The target is a transcriptional repressor from Nitrospinaceae, possibly a single domain of it.

Target sequence: MKTTVHKEIVKKAEQLIKKNNLNVTEPRKNILGFLLENHGPFSVEEIHEGLGNKACDLATVYRSIVQFENAKLVERHYLGNEVQRYEYRDMENHHHHIICRICKSIAKMNFCFLSESEKLIRDKGYSDITHSLEFFGICSKCNSK

Starting minibinder: GRFTVEPEGDIDPDLVRELARRFRRFFDRAVPLAISLGFPYLITARLIIEFDGNKRITLEASRRLKRAN

Computed backbone of the complex, before any changes:
Amino acid sequence: MKTTVHKEIVKKAEQLIKKNNLNVTEPRKNILGFLLENHGPFSVEEIHEGLGNKACDLATVYRSIVQFENAKLVERHYLGNEVQRYEYRDMENHHHHIICRICKSIAKMNFCFLSESEKLIRDKGYSDITHSLEFFGICSKCNSK
Amino acid sequence: GRFTVEPEGDIDPDLVRELARRFRRFFDRAVPLAISLGFPYLITARLIIEFDGNKRITLEASRRLKRAN
């Protein structure tokens, strides 16, 4: 179960890193593999903790995430607070998250705004397009407000 | 609900208007999904689009719903 699926995820991570003109290193494979296997969004600290015994140091995680964001392999989420969070940018199965403002619980929202909107921007002659889309709410459990 | 659009940089106003219209429609379709996922209160979406290195459009939409007791 885990061995076969994990090997495919690690191979996919390697392919994505190479395709985006980044050198394939063990830390990069492990970090991107974690993000492919676990749907975020995660802070850099949470990614570091999630790597466990495959961990590189925290500074390496930070640098790798910056490189992945610049390559559009991960996207940054702007939550209403200070901690930036990151997740794998899946162009074919793009989804977003809704986050409870109170307890920080997260659910997936499986649909996409981006593809039609990127075409519209490109048709006007613009390029180098990135986006961040975040949903927030108050969940039923926190309905004391 | 509340809806805001904040363009930064020299951006075609027709593009800004069309993106805002599409985002509003998108948000209206997202609200029932958010409710079904157990997030029925104070639903807000924030979309930030950056392009051409120095252009940005920030769109926010919100809708307040109350749960029956």

All structures and binding changes here are computed predictions, not laboratory measurements.

## Variant 1

The binder takes tyrosine in place of Leu15, phenylalanine in place of Leu37 and glycine in place of Leu42. Helical Leu15 rests on target Leu120, Ile121, Lys124 and Tyr126, Leu37 on Ala107 and Met109, and strand residue Leu42 on Ile138. (Throughout, residues numbered above 69 are the target's, the rest the binder's.)

The predicted effect is negative, and the starting design remains the parent. Tyr15 keeps its partners, but Phe37 loses Ala107 and Gly42 only grazes the target. Flexible glycine may also loosen the strand.

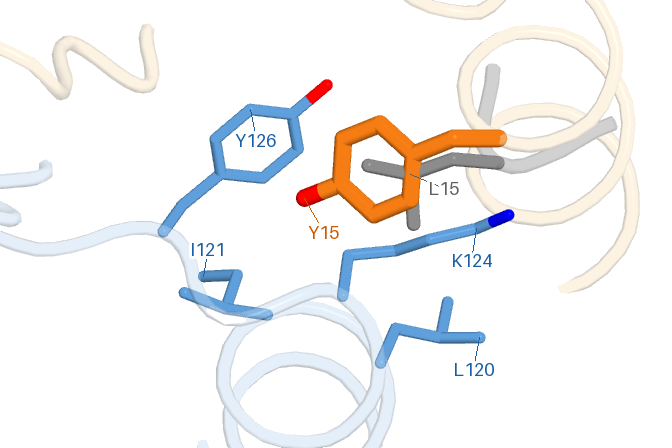
Tyrosine in place of Leu15 beside target Leu120, Ile121, Lys124 and Tyr126, with the old side chain gray, the new orange and target residues blue. Throughout, dashed lines are the polar contacts of just the one model drawn; the text goes by what most predictions agree on, which may be fewer bonds.

## Variant 2

Tryptophan goes in place of Phe27, histidine in place of Asp52 and arginine in place of Gly53. Phe27 and Gly53 only brush target Phe135 and Asp128, respectively. Loop residue Asp52 lies against Tyr126 and hydrogen-bonds to the Ser127 backbone.

Predicted binding is about unchanged, so the parent stays. His52 preserves the contacts, Trp27 packs against Phe135 and Arg53 forms a salt bridge with Asp128. Extra contacts need not bring a gain.

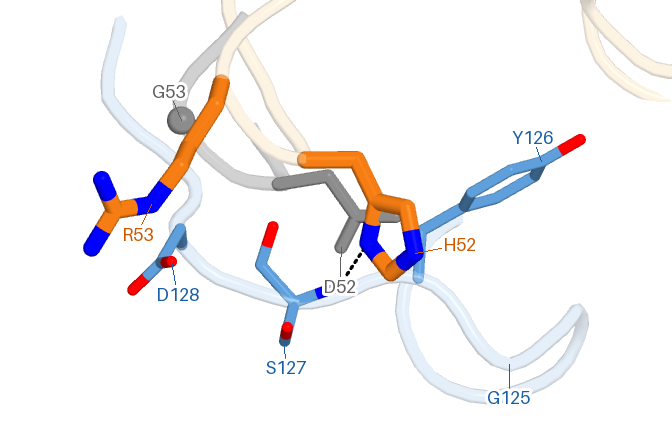
Histidine in place of Asp52 and arginine in place of Gly53, near target Tyr126, Ser127 and Asp128.

## Variant 3

This variant has tyrosine in place of Phe26, valine in place of Arg46 and phenylalanine in place of Glu50. Phe26 sits among target Phe111, Phe113, Leu133 and Phe135. Arg46 and Glu50 pair through their backbones with Glu134 and Thr130.

By the model, it is far less likely to bind, and it is dropped. No reliable pose emerges. Burying a hydroxyl in that hydrophobic cluster could be costly, though the other mutations may contribute.

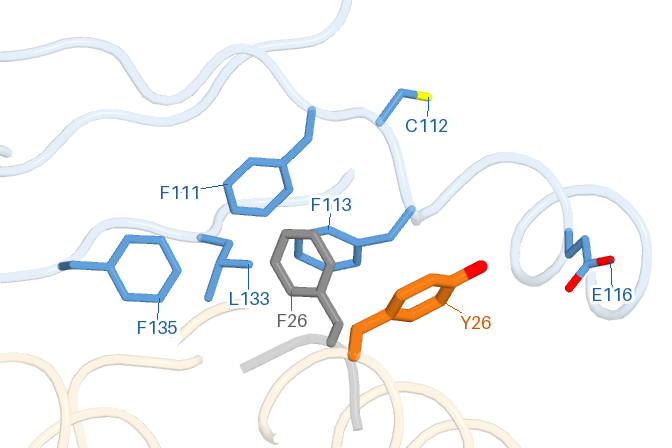
Tyrosine in place of Phe26, among target Phe111, Phe113, Leu133 and Phe135.

## Variant 4

The mutations are glutamate in place of both Leu33 and Thr44, and valine in place of Leu47. Leu33 touches target Met109 and Phe111, Thr44 hydrogen-bonds to Arg101 and the Phe136 backbone, and Leu47 contacts Phe113 and Leu133.

The predicted effect is neutral, and nothing carries forward. Glu44 forms a salt bridge with Arg101, Glu33 bonds to the Asn110 backbone and Val47 keeps leucine's partners. Lost packing along the helix may offset the additions.

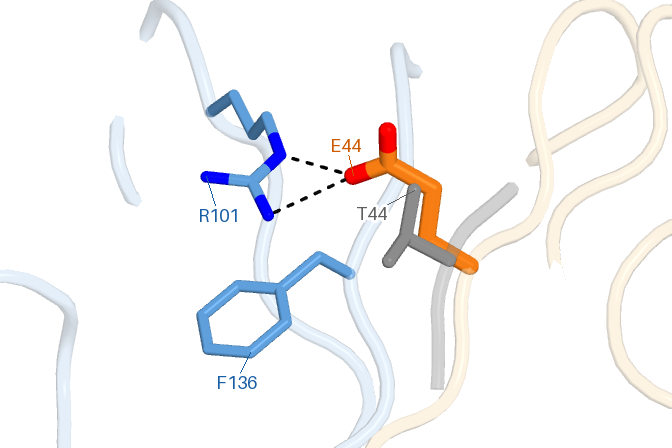
Glutamate in place of Thr44, with target Arg101 and Phe136.

## Variant 5

Here phenylalanine stands in place of Ile11, serine in place of Glu50 and alanine in place of Phe51. Ile11 skims target Tyr126, Glu50 pairs with the Thr130 backbone, and Phe51 contacts Ile121, Tyr126 and Ile129.

The model sees little difference, and the parent stands. Ser50 keeps the backbone bond. Ala51 retains only Tyr126, which Phe11 now also packs against, perhaps compensating for the missing ring.

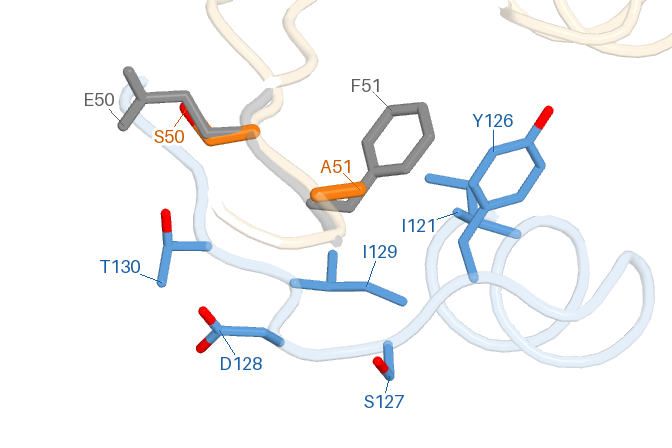
Alanine in place of Phe51 and serine in place of Glu50, near target Ile121, Tyr126, Ile129 and Thr130.

## Variant 6

The binder gets lysine in place of Leu33, proline in place of Ile43 and valine in place of Thr44. Leu33 covers target Met109 and Phe111, Ile43 grazes Phe136 and Gly137, and Thr44 bonds to Arg101 and Phe136.

Binding looks about as likely as before, by the model, so the parent is kept. Val44 trades the Arg101 bond for packing on Phe136, plausibly an even exchange. Lys33 touches only Met109, and Pro43 stays marginal.

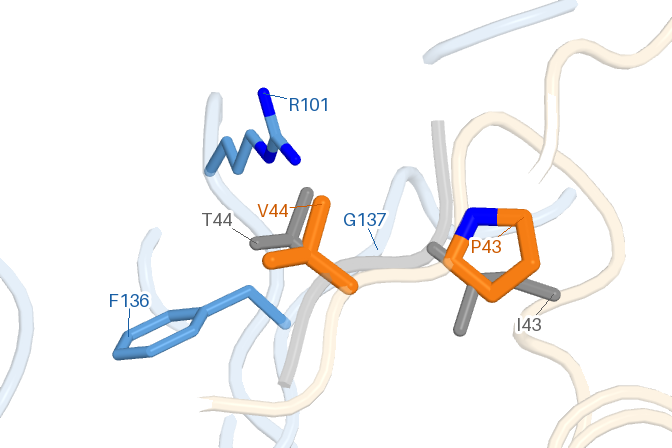
Valine in place of Thr44 and proline in place of Ile43, by target Arg101, Phe136 and Gly137.

## Variant 7

Lysine in place of Leu33 and valine in place of Thr44 return, with glutamate in place of Tyr41. The first two sites face target Met109 and Phe111, and Arg101 and Phe136. Tyr41, starting the strand, pairs with the Ile138 backbone and touches Ile138 and Asn143.

The predicted effect is positive, and this becomes the parent. Glu41 keeps the Ile138 contacts, Lys33 lies on Phe111 and Val44 on Phe136. The gain over variant 6 could reflect Glu41 or the absence of Pro43, and the contacts do not settle which.

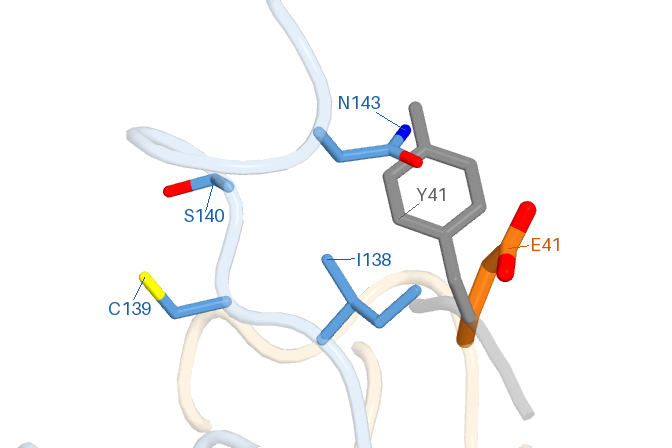
Glutamate in place of Tyr41, beside target Ile138 and Asn143.

## Variant 8

Next come glutamate in place of Val44, aspartate in place of Leu47 and glutamine in place of Arg56. Val44 rests on target Phe136, and Leu47 on Phe113, His131 and Leu133. Arg56 has no stable partner.

By the model, this variant is more likely to bind, and all three mutations pass to the new parent. Glu44 adds a salt bridge to Arg101 while keeping Phe136. Asp47 hydrogen-bonds to His131, binder Ile49 and Leu59 now cover Phe113, and Gln56 makes no lasting contact. Glu44 brought no net gain in variant 4, so the combination probably matters.

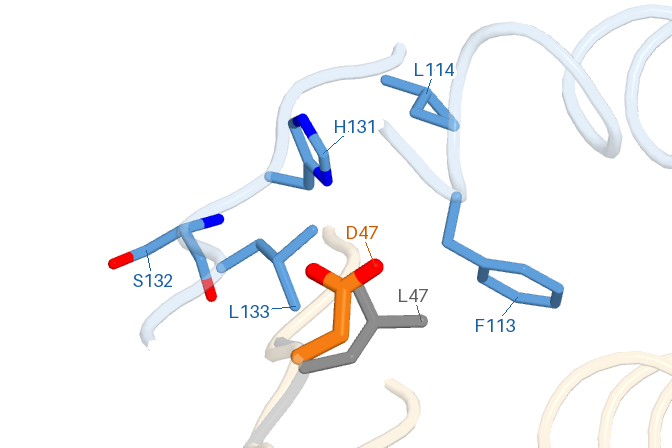
Aspartate in place of Leu47, with target Phe113, His131 and Leu133.

## Variant 9

Glutamine goes in place of both Ile11 and Ile48, and histidine in place of Arg29. Ile11 brushes target Tyr126, and Ile48 pairs with the Ser132 backbone. Arg29 lies on Phe111 and forms a salt bridge with Glu116.

The predicted effect is strongly negative, and the parent stays. The complex has no dependable pose. Histidine may fall short of Glu116, and losing two isoleucines could unsettle the binder's fold.

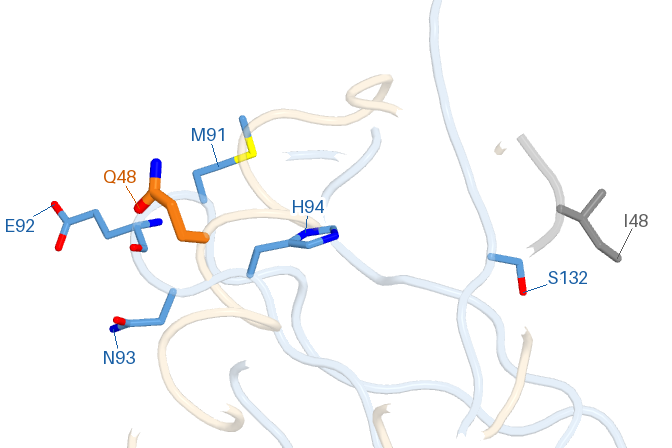
Glutamine in place of Ile48, laid onto the parent's pose near target Asn93, His94 and Ser132.

## Variant 10

This one carries tyrosine in place of both Leu19 and Glu44, and tryptophan in place of Lys55. Leu19 packs against target Phe113, Leu120 and Ile121, Glu44 engages Arg101 and Phe136, and Lys55 touches Tyr126.

It is less likely to bind, by the model, and is set aside. Tyr19 gains a hydrogen bond to His131, but Trp55 leaves Tyr126 and the salt bridges to Arg101 and Glu116 disappear. Those losses probably outweigh the new bond.

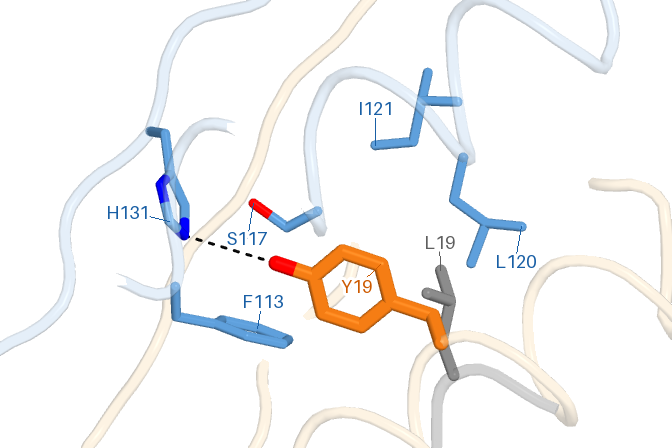
Tyrosine in place of Leu19, among target Phe113, Leu120, Ile121 and His131.

## Variant 11

The binder takes asparagine in place of both Asp10 and Leu37, and leucine in place of Asp52. Asp10 skims target Tyr126, Leu37 packs against Met109, and Asp52 contacts Tyr126 and the Ser127 backbone.

Predicted binding falls sharply, leaving the parent in place. No pose is trustworthy. Asparagine may suit methionine poorly, and leucine's side chain cannot hydrogen-bond to Ser127 as aspartate or histidine can.

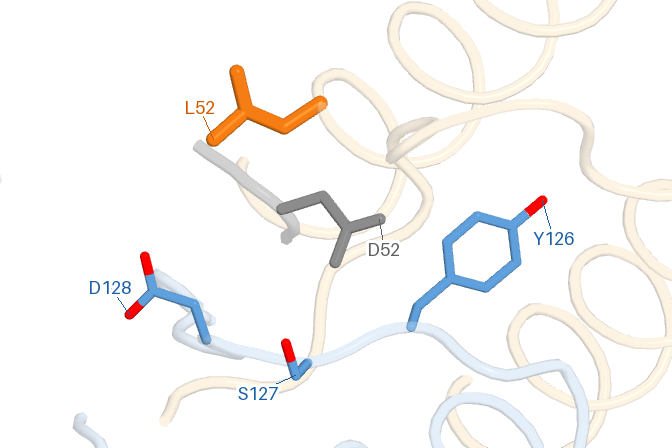
Leucine in place of Asp52, laid onto the parent's pose by target Tyr126, Ser127 and Asp128.

## Variant 12

The mutations are proline in place of Lys33, glutamate in place of Leu42 and isoleucine in place of Arg46. Lys33 touches target Phe111 and Leu42 touches Phe135. Arg46 holds Glu134 by a backbone bond and a salt bridge.

The predicted effect is negligible, and the parent stays. Pro33 still meets Phe111, Glu42 pairs with Arg101, and Ile46 keeps the backbone bond while packing on Phe136. One salt bridge seems to replace another.

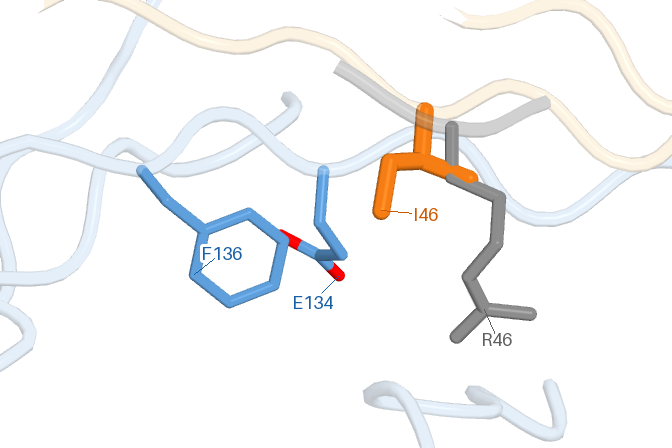
Isoleucine in place of Arg46, with target Glu134 and Phe136.

## Variant 13

Proline goes in place of Asp12, arginine in place of Phe26 and aspartate in place of Glu44. Asp12 and Glu44 form salt bridges with target Lys124 and Arg101, respectively, and Phe26 fills the cluster around Phe111, Phe113 and Phe135.

The model rates binding far less likely, and the variant is discarded. Pro12 loses Lys124, while Asp44 keeps Arg101 but stops packing on Phe136. Arg26 bonds to Ser117 and abandons Phe111 and Phe135. As in variant 3, added polarity in this cluster is a plausible cause.

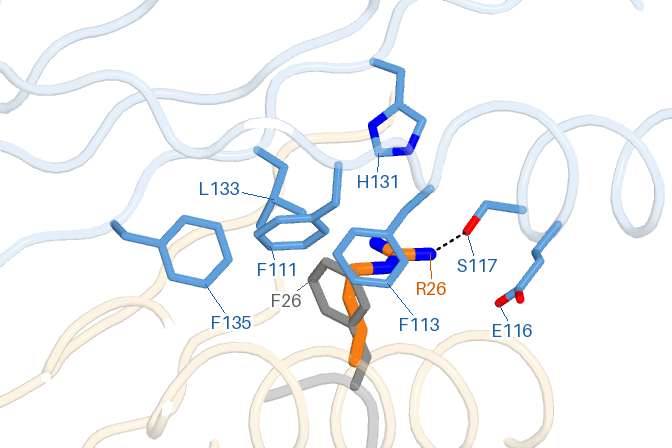
Arginine in place of Phe26, with target Phe111, Phe113, Ser117, Leu133 and Phe135.

## Variant 14

This variant has glutamate in place of Leu19 and lysine in place of both Leu37 and Phe51. Leu19 contacts target Phe113, Leu120 and Ile121, Leu37 contacts Met109, and Phe51 contacts Ile121, Tyr126 and Ile129.

A large negative effect is predicted, so the parent holds. The model cannot place the binder with confidence. Three charges at hydrophobic sites would probably be costly to strip of water.

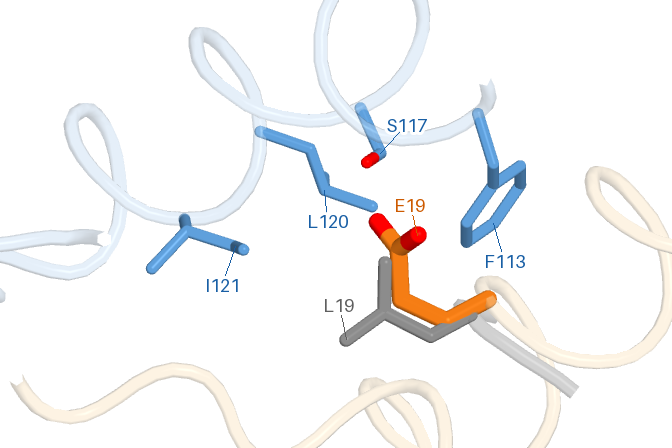
Glutamate in place of Leu19, laid onto the parent's pose near target Phe113, Leu120 and Ile121.

## Variant 15

Here glutamate stands in place of Lys33, valine in place of Ile43 and arginine in place of Asp47. Lys33 touches target Phe111, Ile43 bonds to the Phe136 backbone and rests on Gly137 and Ile138, and Asp47 bonds to His131.

The predicted effect is negative, and none is kept. Glu33 adds Met109, but Val43 hardly reaches the target. Arg47 turns from His131 to Phe113 and Ser117, possibly displacing binder Leu19 and Arg22, which both lose Phe113.

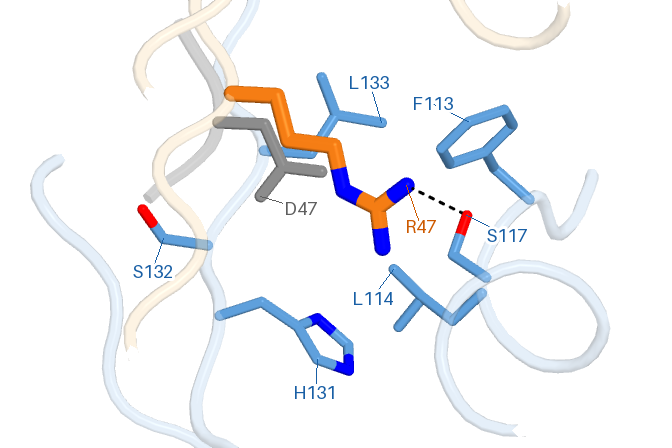
Arginine in place of Asp47, near target Phe113, Ser117 and His131.

## Variant 16

Aspartate goes in place of both Leu42 and Glu44, and leucine in place of Asp47. Leu42 touches target Phe135, Glu44 engages Arg101 and Phe136, and Asp47 contacts His131 and Leu133.

By the model, binding is less likely, and the parent stays. Both aspartates reach Arg101, but their predecessors' packing on Phe135 and Phe136 goes. Leu47 regains Phe113 and gives up His131. Losing that bond may matter, as may aspartate's poor fit to strands.

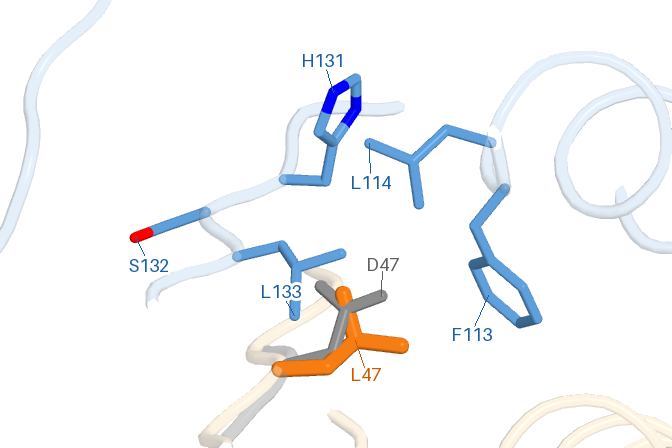
Leucine in place of Asp47, with target Phe113, His131 and Leu133.

## The final design

Variant 8 is the best overall, differing from the start by Lys33, Glu41, Glu44, Asp47 and Gln56. Its modelled interface is confident.

Final sequence: GRFTVEPEGDIDPDLVRELARRFRRFFDRAVPKAISLGFPELIEARDIIEFDGNKQITLEASRRLKRAN

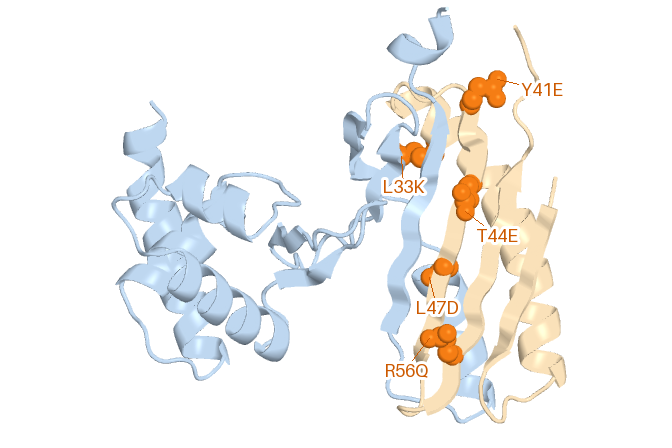
The final complex, with the target pale blue, the binder pale orange and the mutated side chains as orange spheres.

## What the target wants

Mutations always came in threes, so single-position preferences are inferences. The predictions favor a helix with hydrophobic side chains: leucines at 15 and 19 against target Leu120 and Ile121, phenylalanine at 26 among Phe111, Phe113 and Phe135, and leucine at 37 on Met109. Beside it, binder residues 41 to 52 pair through their backbone with the target's stretch from Ile138 to Ser127.

They also favor well-placed polar partners: Glu44 for target Arg101, Asp47 for His131, Asp12 for Lys124, Arg29 for Glu116, and a hydrogen-bonding side chain at 52 for Ser127. Position 33 tolerates varied chemistry. The model argues against polar or charged residues at 19, 26 and 37, lysine at 51, and shortening Glu44 to aspartate.